# Design review: a minibinder for a Heimdallarchaeum OB-fold protein

The target is a Zn-ribbon domain-containing OB-fold protein from Heimdallarchaeum.

Target sequence: MESILNSFIEGLKNEKILYNRCNQCKKNFLPPTYHCPTCGNDKLEIKEAQKEGTIETFTVVHVAPTDFVKEAPYIVGIVQLNDDLRIMARIKSTQNENINVGDKVKAAFDKKKQDASILFFTF

Starting binder sequence: DVEIIRALPPPGERSDRAKRRHAMRVLLERFANKLPIYASADVDDGVVRLYALVDGRWVRVEIQ

Folding the sequences together gives this model.
Amino acid sequence: MESILNSFIEGLKNEKILYNRCNQCKKNFLPPTYHCPTCGNDKLEIKEAQKEGTIETFTVVHVAPTDFVKEAPYIVGIVQLNDDLRIMARIKSTQNENINVGDKVKAAFDKKKQDASILFFTF
Amino acid sequence: DVEIIRALPPPGERSDRAKRRHAMRVLLERFANKLPIYASADVDDGVVRLYALVDGRWVRVEIQ
Repeated sequence: MESILNSFIEGLKNEKILYNRCNQCKKNFLPPTYHCPTCGNDKLEIKEAQKEGTIETFTVVHVAPTDFVKEAPYIVGIVQLNDDLRIMARIKSTQNENINVGDKVKAAFDKKKQDASILFFTF
Repeated sequence: DVEIIRALPPPGERSDRAKRRHAMRVLLERFANKLPIYASADVDDGVVRLYALVDGRWVRVEIQ
């Protein structure tokens, strides 16, 4: 289980979004560290998701701790990548436009040493 | 080795979208922008589950 979580982080460092597919019920889910949340089966496959998706929902963060006060307000949202596959990340507009549900986004990867992270840009 | 936070849904809202938004707010309030956030797919039994990596550890927020 923990090795699957480490694989997700290593995937991000290699610009890949790894997810699980349950071989029993065929559900896809993130992160890859769980038994199937639908049927409980532990026969899980690791697959790579698309790097483009659509905004399903979002929220605007207005109050940030001192480290992020200059970045506020910022947007965190849920992006749908595949059928029934979703990921939460910061969302930015490439053109400083308002973000809307249904907007197309593309993944970008931040590979700094402290952590592997992902965010999405509108295009 | 996942920290689990269980929370009630927001009043008057039952959609999966509203639950996901609420889960995001619970996570952000608890961990105050500590780390990049990664989320998972929800489960079809009406429970929304949202995962985040916080200080090298996975956290799961559940909205019933």

All structures and outcomes here are computed: a prediction of the interface decides each verdict, and nothing is measured in an assay.

## The binder's second strand

The first step makes the mutation A41M in strand 2 of the starting binder, where the alanine only grazes target R86. The calculation favors it, and this design becomes the reference. M41 packs against target I78 and forms a backbone hydrogen bond with target R86. The longer nonpolar side chain probably reaches a surface that alanine cannot, steadying the strand against the target.

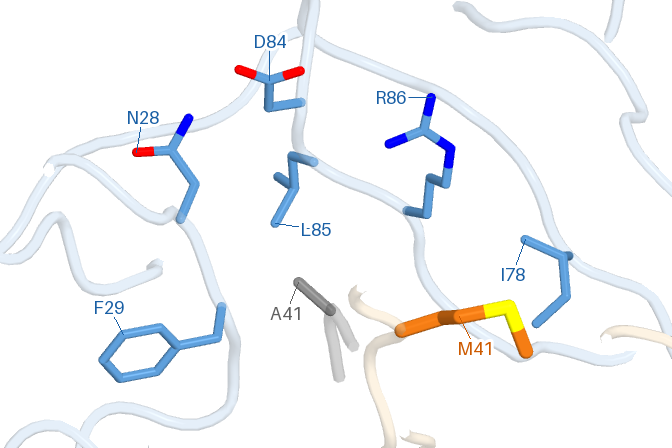
A41M near target I78, L85 and R86, with the old side chain in gray, the new one in orange and target residues in blue. The close-ups each come from a single predicted structure, whose polar contacts are dashed; some don't hold up in repeat predictions, and the text doesn't count them.

Next comes D42K, at the adjacent binder position, whose aspartate rests against target K27 and forms a salt bridge with it. This mutation is strongly disfavored. K42 finds a hydrogen bond to the backbone of target N28, but the salt bridge is gone, as is the contact between binder S40 and target F29. Trading a complementary charge for a like one is the probable cost.

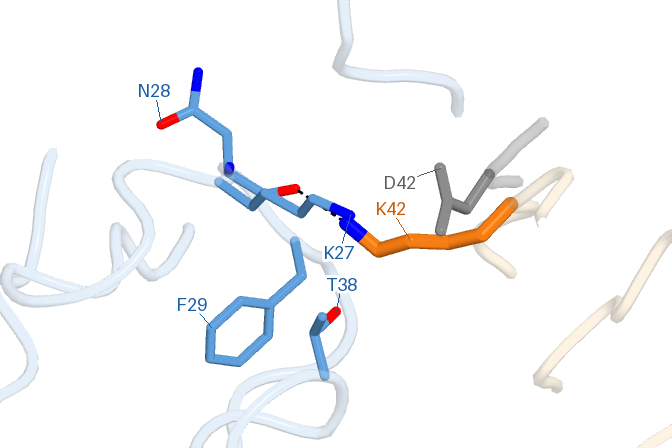
D42K with target K27, N28, F29 and T38.

A39N changes a strand 2 alanine that both packs on target M88 and pairs with its backbone. The calculation disfavors it by a wide margin. N39 only brushes target L30 and R86, both interactions with M88 disappear, and the binder shifts on the target. A polar amide seems poorly suited to this close, nonpolar contact.

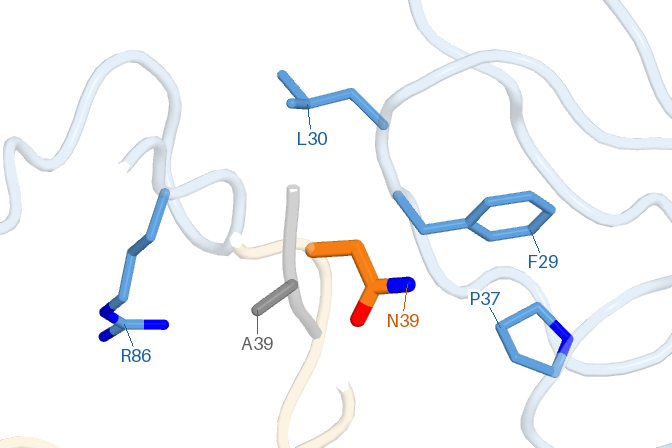
A39N with target F29, L30, P37 and R86, the old binder overlaid on the new pose.

## The loop after helix 1 and the neighboring strands

Binder A32 lies in the loop after the helix and packs on target P65. The mutation A32L is heavily disfavored. Leucine makes only glancing contact with target V63 and P65, while binder I37 leaves target M88 and binder M41 loses its backbone bond to target R86. The added bulk may disturb the loop in a way that spreads into strand 2.

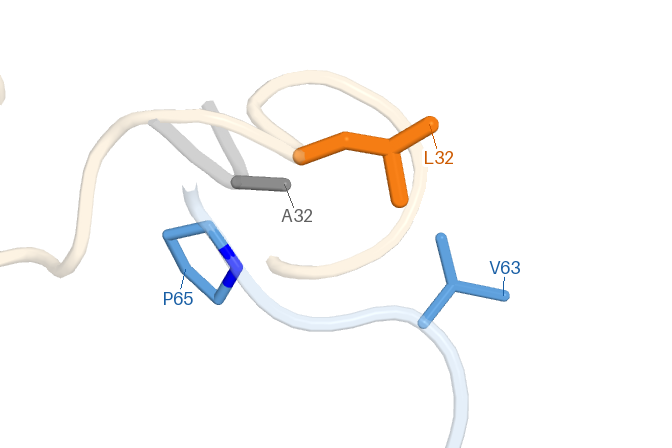
A32L with target V63 and P65.

At the start of strand 2, I37S replaces a binder isoleucine that packs on target M88. The calculation comes down strongly against it. Serine scarcely reaches M88, the binder moves, and its R20 loses the salt bridge to target E56. A small polar group probably cannot supply the hydrophobic packing that helps seat this end of the strand.

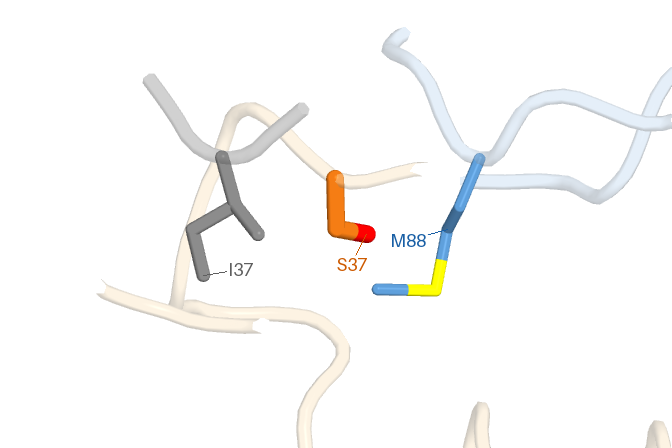
I37S with target M88.

The following step is Y38N. The binder's tyrosine lies against target F8, I9 and P31 and hydrogen-bonds to the backbone of target A116. This mutation is also strongly disfavored. N38 keeps only the F8 contact, and neighboring binder A39 loses its backbone pairing with target M88. Asparagine appears too short to do what the ring does, covering a hydrophobic patch while carrying a hydroxyl to a distant backbone group.

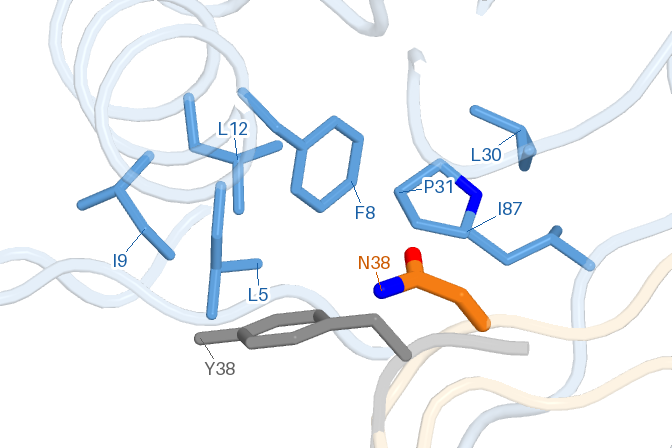
Y38N with target L5, F8, I9, L12, L30, P31 and I87.

In strand 3, L53R alters a binder leucine that packs on target L5 and P31. The result is far less favored than the reference. R53 touches target I9 and forms a salt bridge with target D115, but the pose changes and binder Y38 comes away from target P31. The new charge pair evidently does not make up for the lost nonpolar packing.

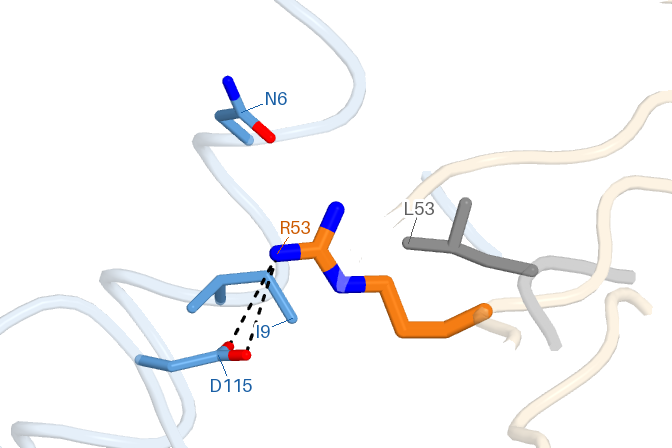
L53R with target N6, I9 and D115, the old binder overlaid on the new pose.

A32F returns to the binder's loop alanine, which sits against target P65. The calculation disfavors it, though less severely than leucine. The ring makes little contact with P65, and the hydrogen bonds from binder Y38 to target A116 and from binder M41 to target R86 are lost. Again, a larger residue seems to unsettle strand 2 without gaining useful surface.

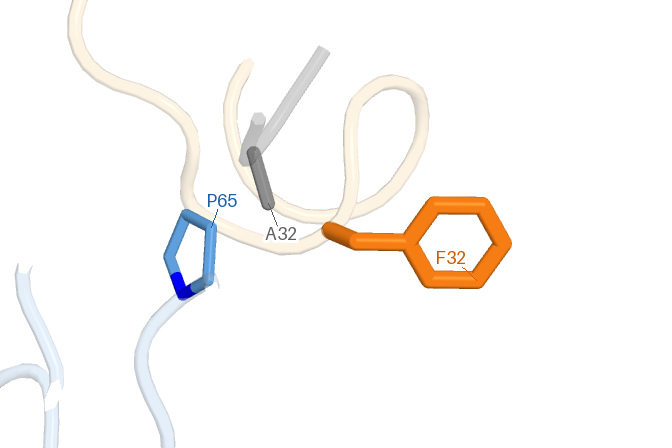
A32F with target P65.

A32G removes the methyl group with which the same binder alanine touches target P65. This mutation is favored, and the reference now carries A41M and A32G. G32 has only a faint contact with target Y74, so the contacts do not explain the gain. One possibility, consistent with both larger variants, is that the loop benefits from less bulk and more backbone freedom.

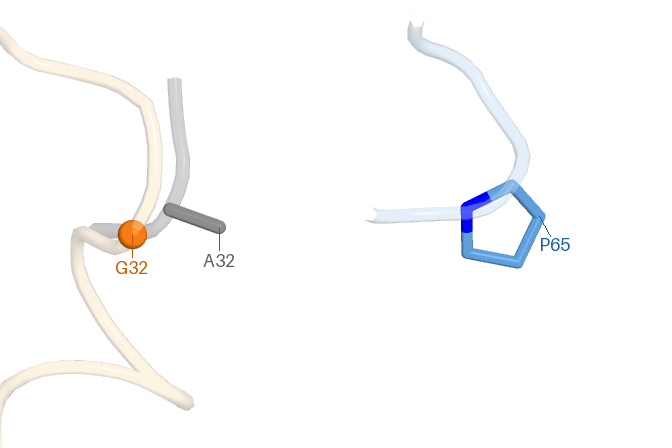
A32G with target P65.

D42P revisits the binder aspartate that forms a salt bridge with target K27. It is sharply disfavored by the calculation. P42 packs on target F29, but the binder shifts and its R21 loses contact with target F58 and T59. Like lysine, proline gives up the charge pair, and its ring and missing backbone NH may also distort the strand.

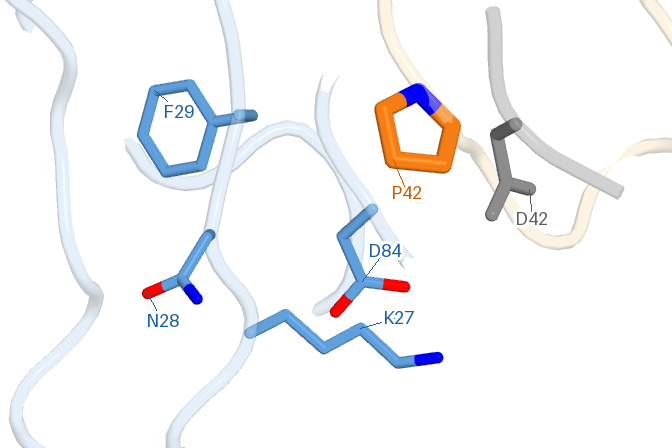
D42P with target K27, N28, F29 and D84.

L53E puts an acid in place of the binder leucine that rests on target L5 and P31. The calculation disfavors the change, by less than it does arginine. E53 makes no lasting contact with the target. With both charges disfavored, the likely common cause is the loss of leucine's hydrophobic packing.

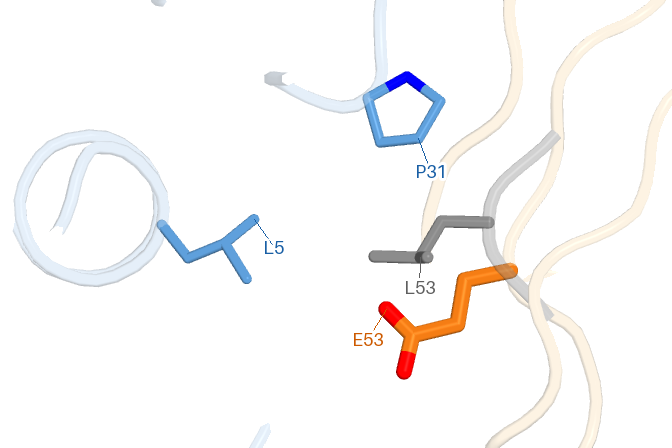
L53E with target L5 and P31.

## Helix 1 and strand 2

M24Y changes the center of the binder helix's contact face, where methionine packs among target T57, F58, V76, G77, I78 and M88. The mutation is strongly disfavored. Y24 hydrogen-bonds to target E56 and R86 and still touches T57 and I78, but it leaves F58, V76, G77 and M88, and the binder is displaced. A rigid ring probably cannot follow the surface that flexible methionine fits, and the new hydrogen bonds do not compensate.

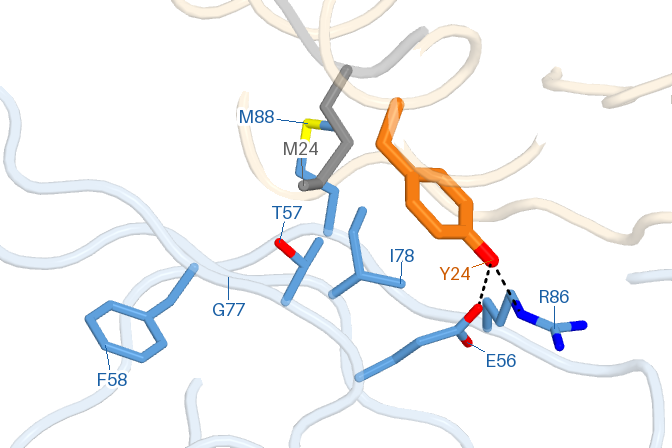
M24Y with target E56, T57, F58, G77, I78, R86 and M88.

One helical turn earlier, R20M replaces a binder arginine that forms a salt bridge with target E56 while lying near the like-charged target R86. The calculation favors this step, and R20M joins A41M and A32G in the reference. M20 packs on target E56, T57 and I78. Nearby, binder R17 gains a hydrogen bond to the backbone of target E56, and binder R21 gains one to target T57. Relief of repulsion and added packing probably outweigh the lost salt bridge, though this mutation cannot separate the two effects.

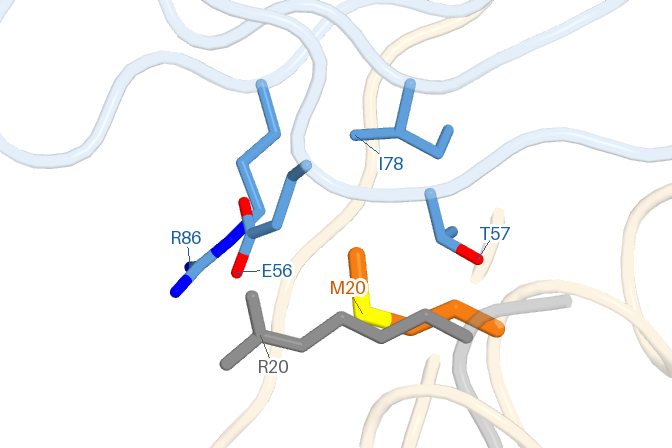
R20M with target E56, T57, I78 and R86.

Back in strand 2, A39M enlarges the binder alanine that packs on target M88 and pairs with its backbone. It is disfavored, although more mildly than asparagine. M39 retains both interactions but gains no new partner, and binder M20 loses contact with target I78. Both variants suggest a tight site where the smaller alanine fits best.

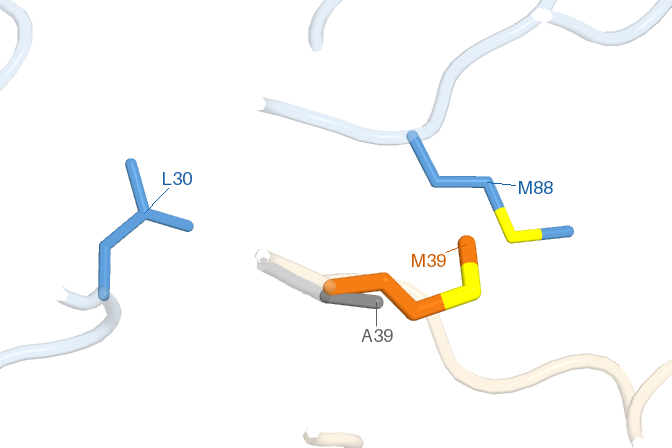
A39M with target L30 and M88.

V43W changes a binder valine farther along strand 2, which packs on target R86. The calculation is indifferent to it, so the reference keeps valine. W43 also packs on R86. Elsewhere, binder R17 gains a salt bridge with target E56, while packing on target I78, L12 and L30 is reduced. The site seems to have room for a large ring, with gains and losses roughly cancelling.

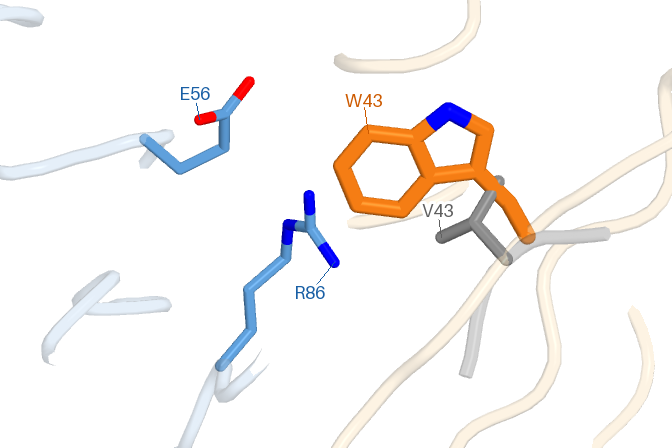
V43W with target E56 and R86.

A18D adds a charge at a binder helix position that has no persistent contact with the target. The outcome is neutral, and the mutation is not carried forward. D18 makes no steady contact either, which probably explains why it matters so little.

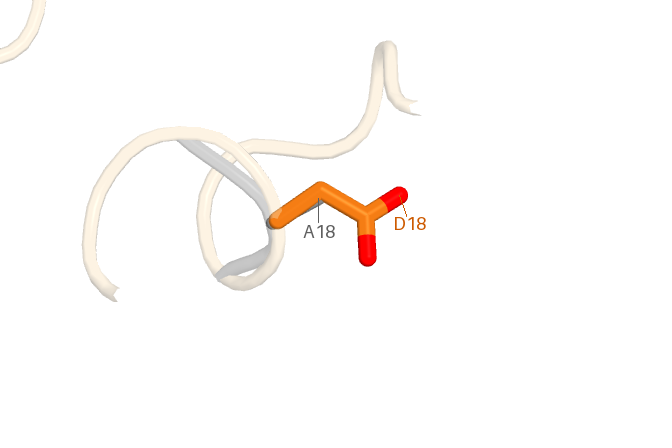
A18D, with no target residue near enough to be drawn.

## What this target wants from a binder

The best design overall combines R20M, A32G and A41M. The calculation favors it far above the starting binder, and its interface is predicted with confidence.

Final binder sequence: DVEIIRALPPPGERSDRAKMRHAMRVLLERFGNKLPIYASMDVDDGVVRLYALVDGRWVRVEIQ

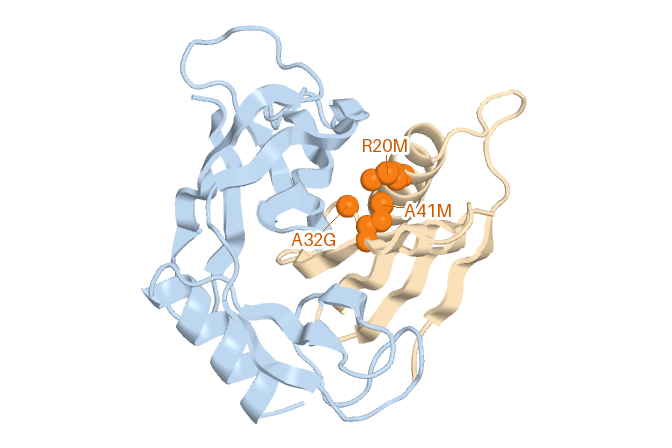
The whole final complex, with the target in pale blue, the binder in pale orange and the side chains that differ from the start as orange spheres.

The predictions favor flexible, nonpolar side chains around target I78. Methionines at binder positions 20, 24 and 41 all pack there, and M24 also reaches target F58, V76 and M88. Binder R17, R21 and R25 add hydrogen bonds along target E56 to V60, although none of them is tested by mutation.

Along strand 2, the predictions favor backbone pairing of binder positions 39 and 41 with target M88 and R86. The preferred side chains are a hydrophobic isoleucine at 37, a tyrosine at 38 that covers target F8, L12 and P31 and bonds to target A116, a small alanine at 39, and an aspartate at 42 facing target K27. Binder position 53 does best with leucine against target L5 and P31, and loop position 32 with glycine. Binder positions 18 and 43 tolerate the substitutions tried, without benefit.

The calculation argues against added bulk at binder positions 32 and 39, tyrosine at 24, small polar residues at 37 and 38, lysine or proline at 42, and either charge at 53. It also suggests keeping positive charge away from target K27 and R86, and keeping nonpolar packing even where a new salt bridge or hydrogen bond could take its place.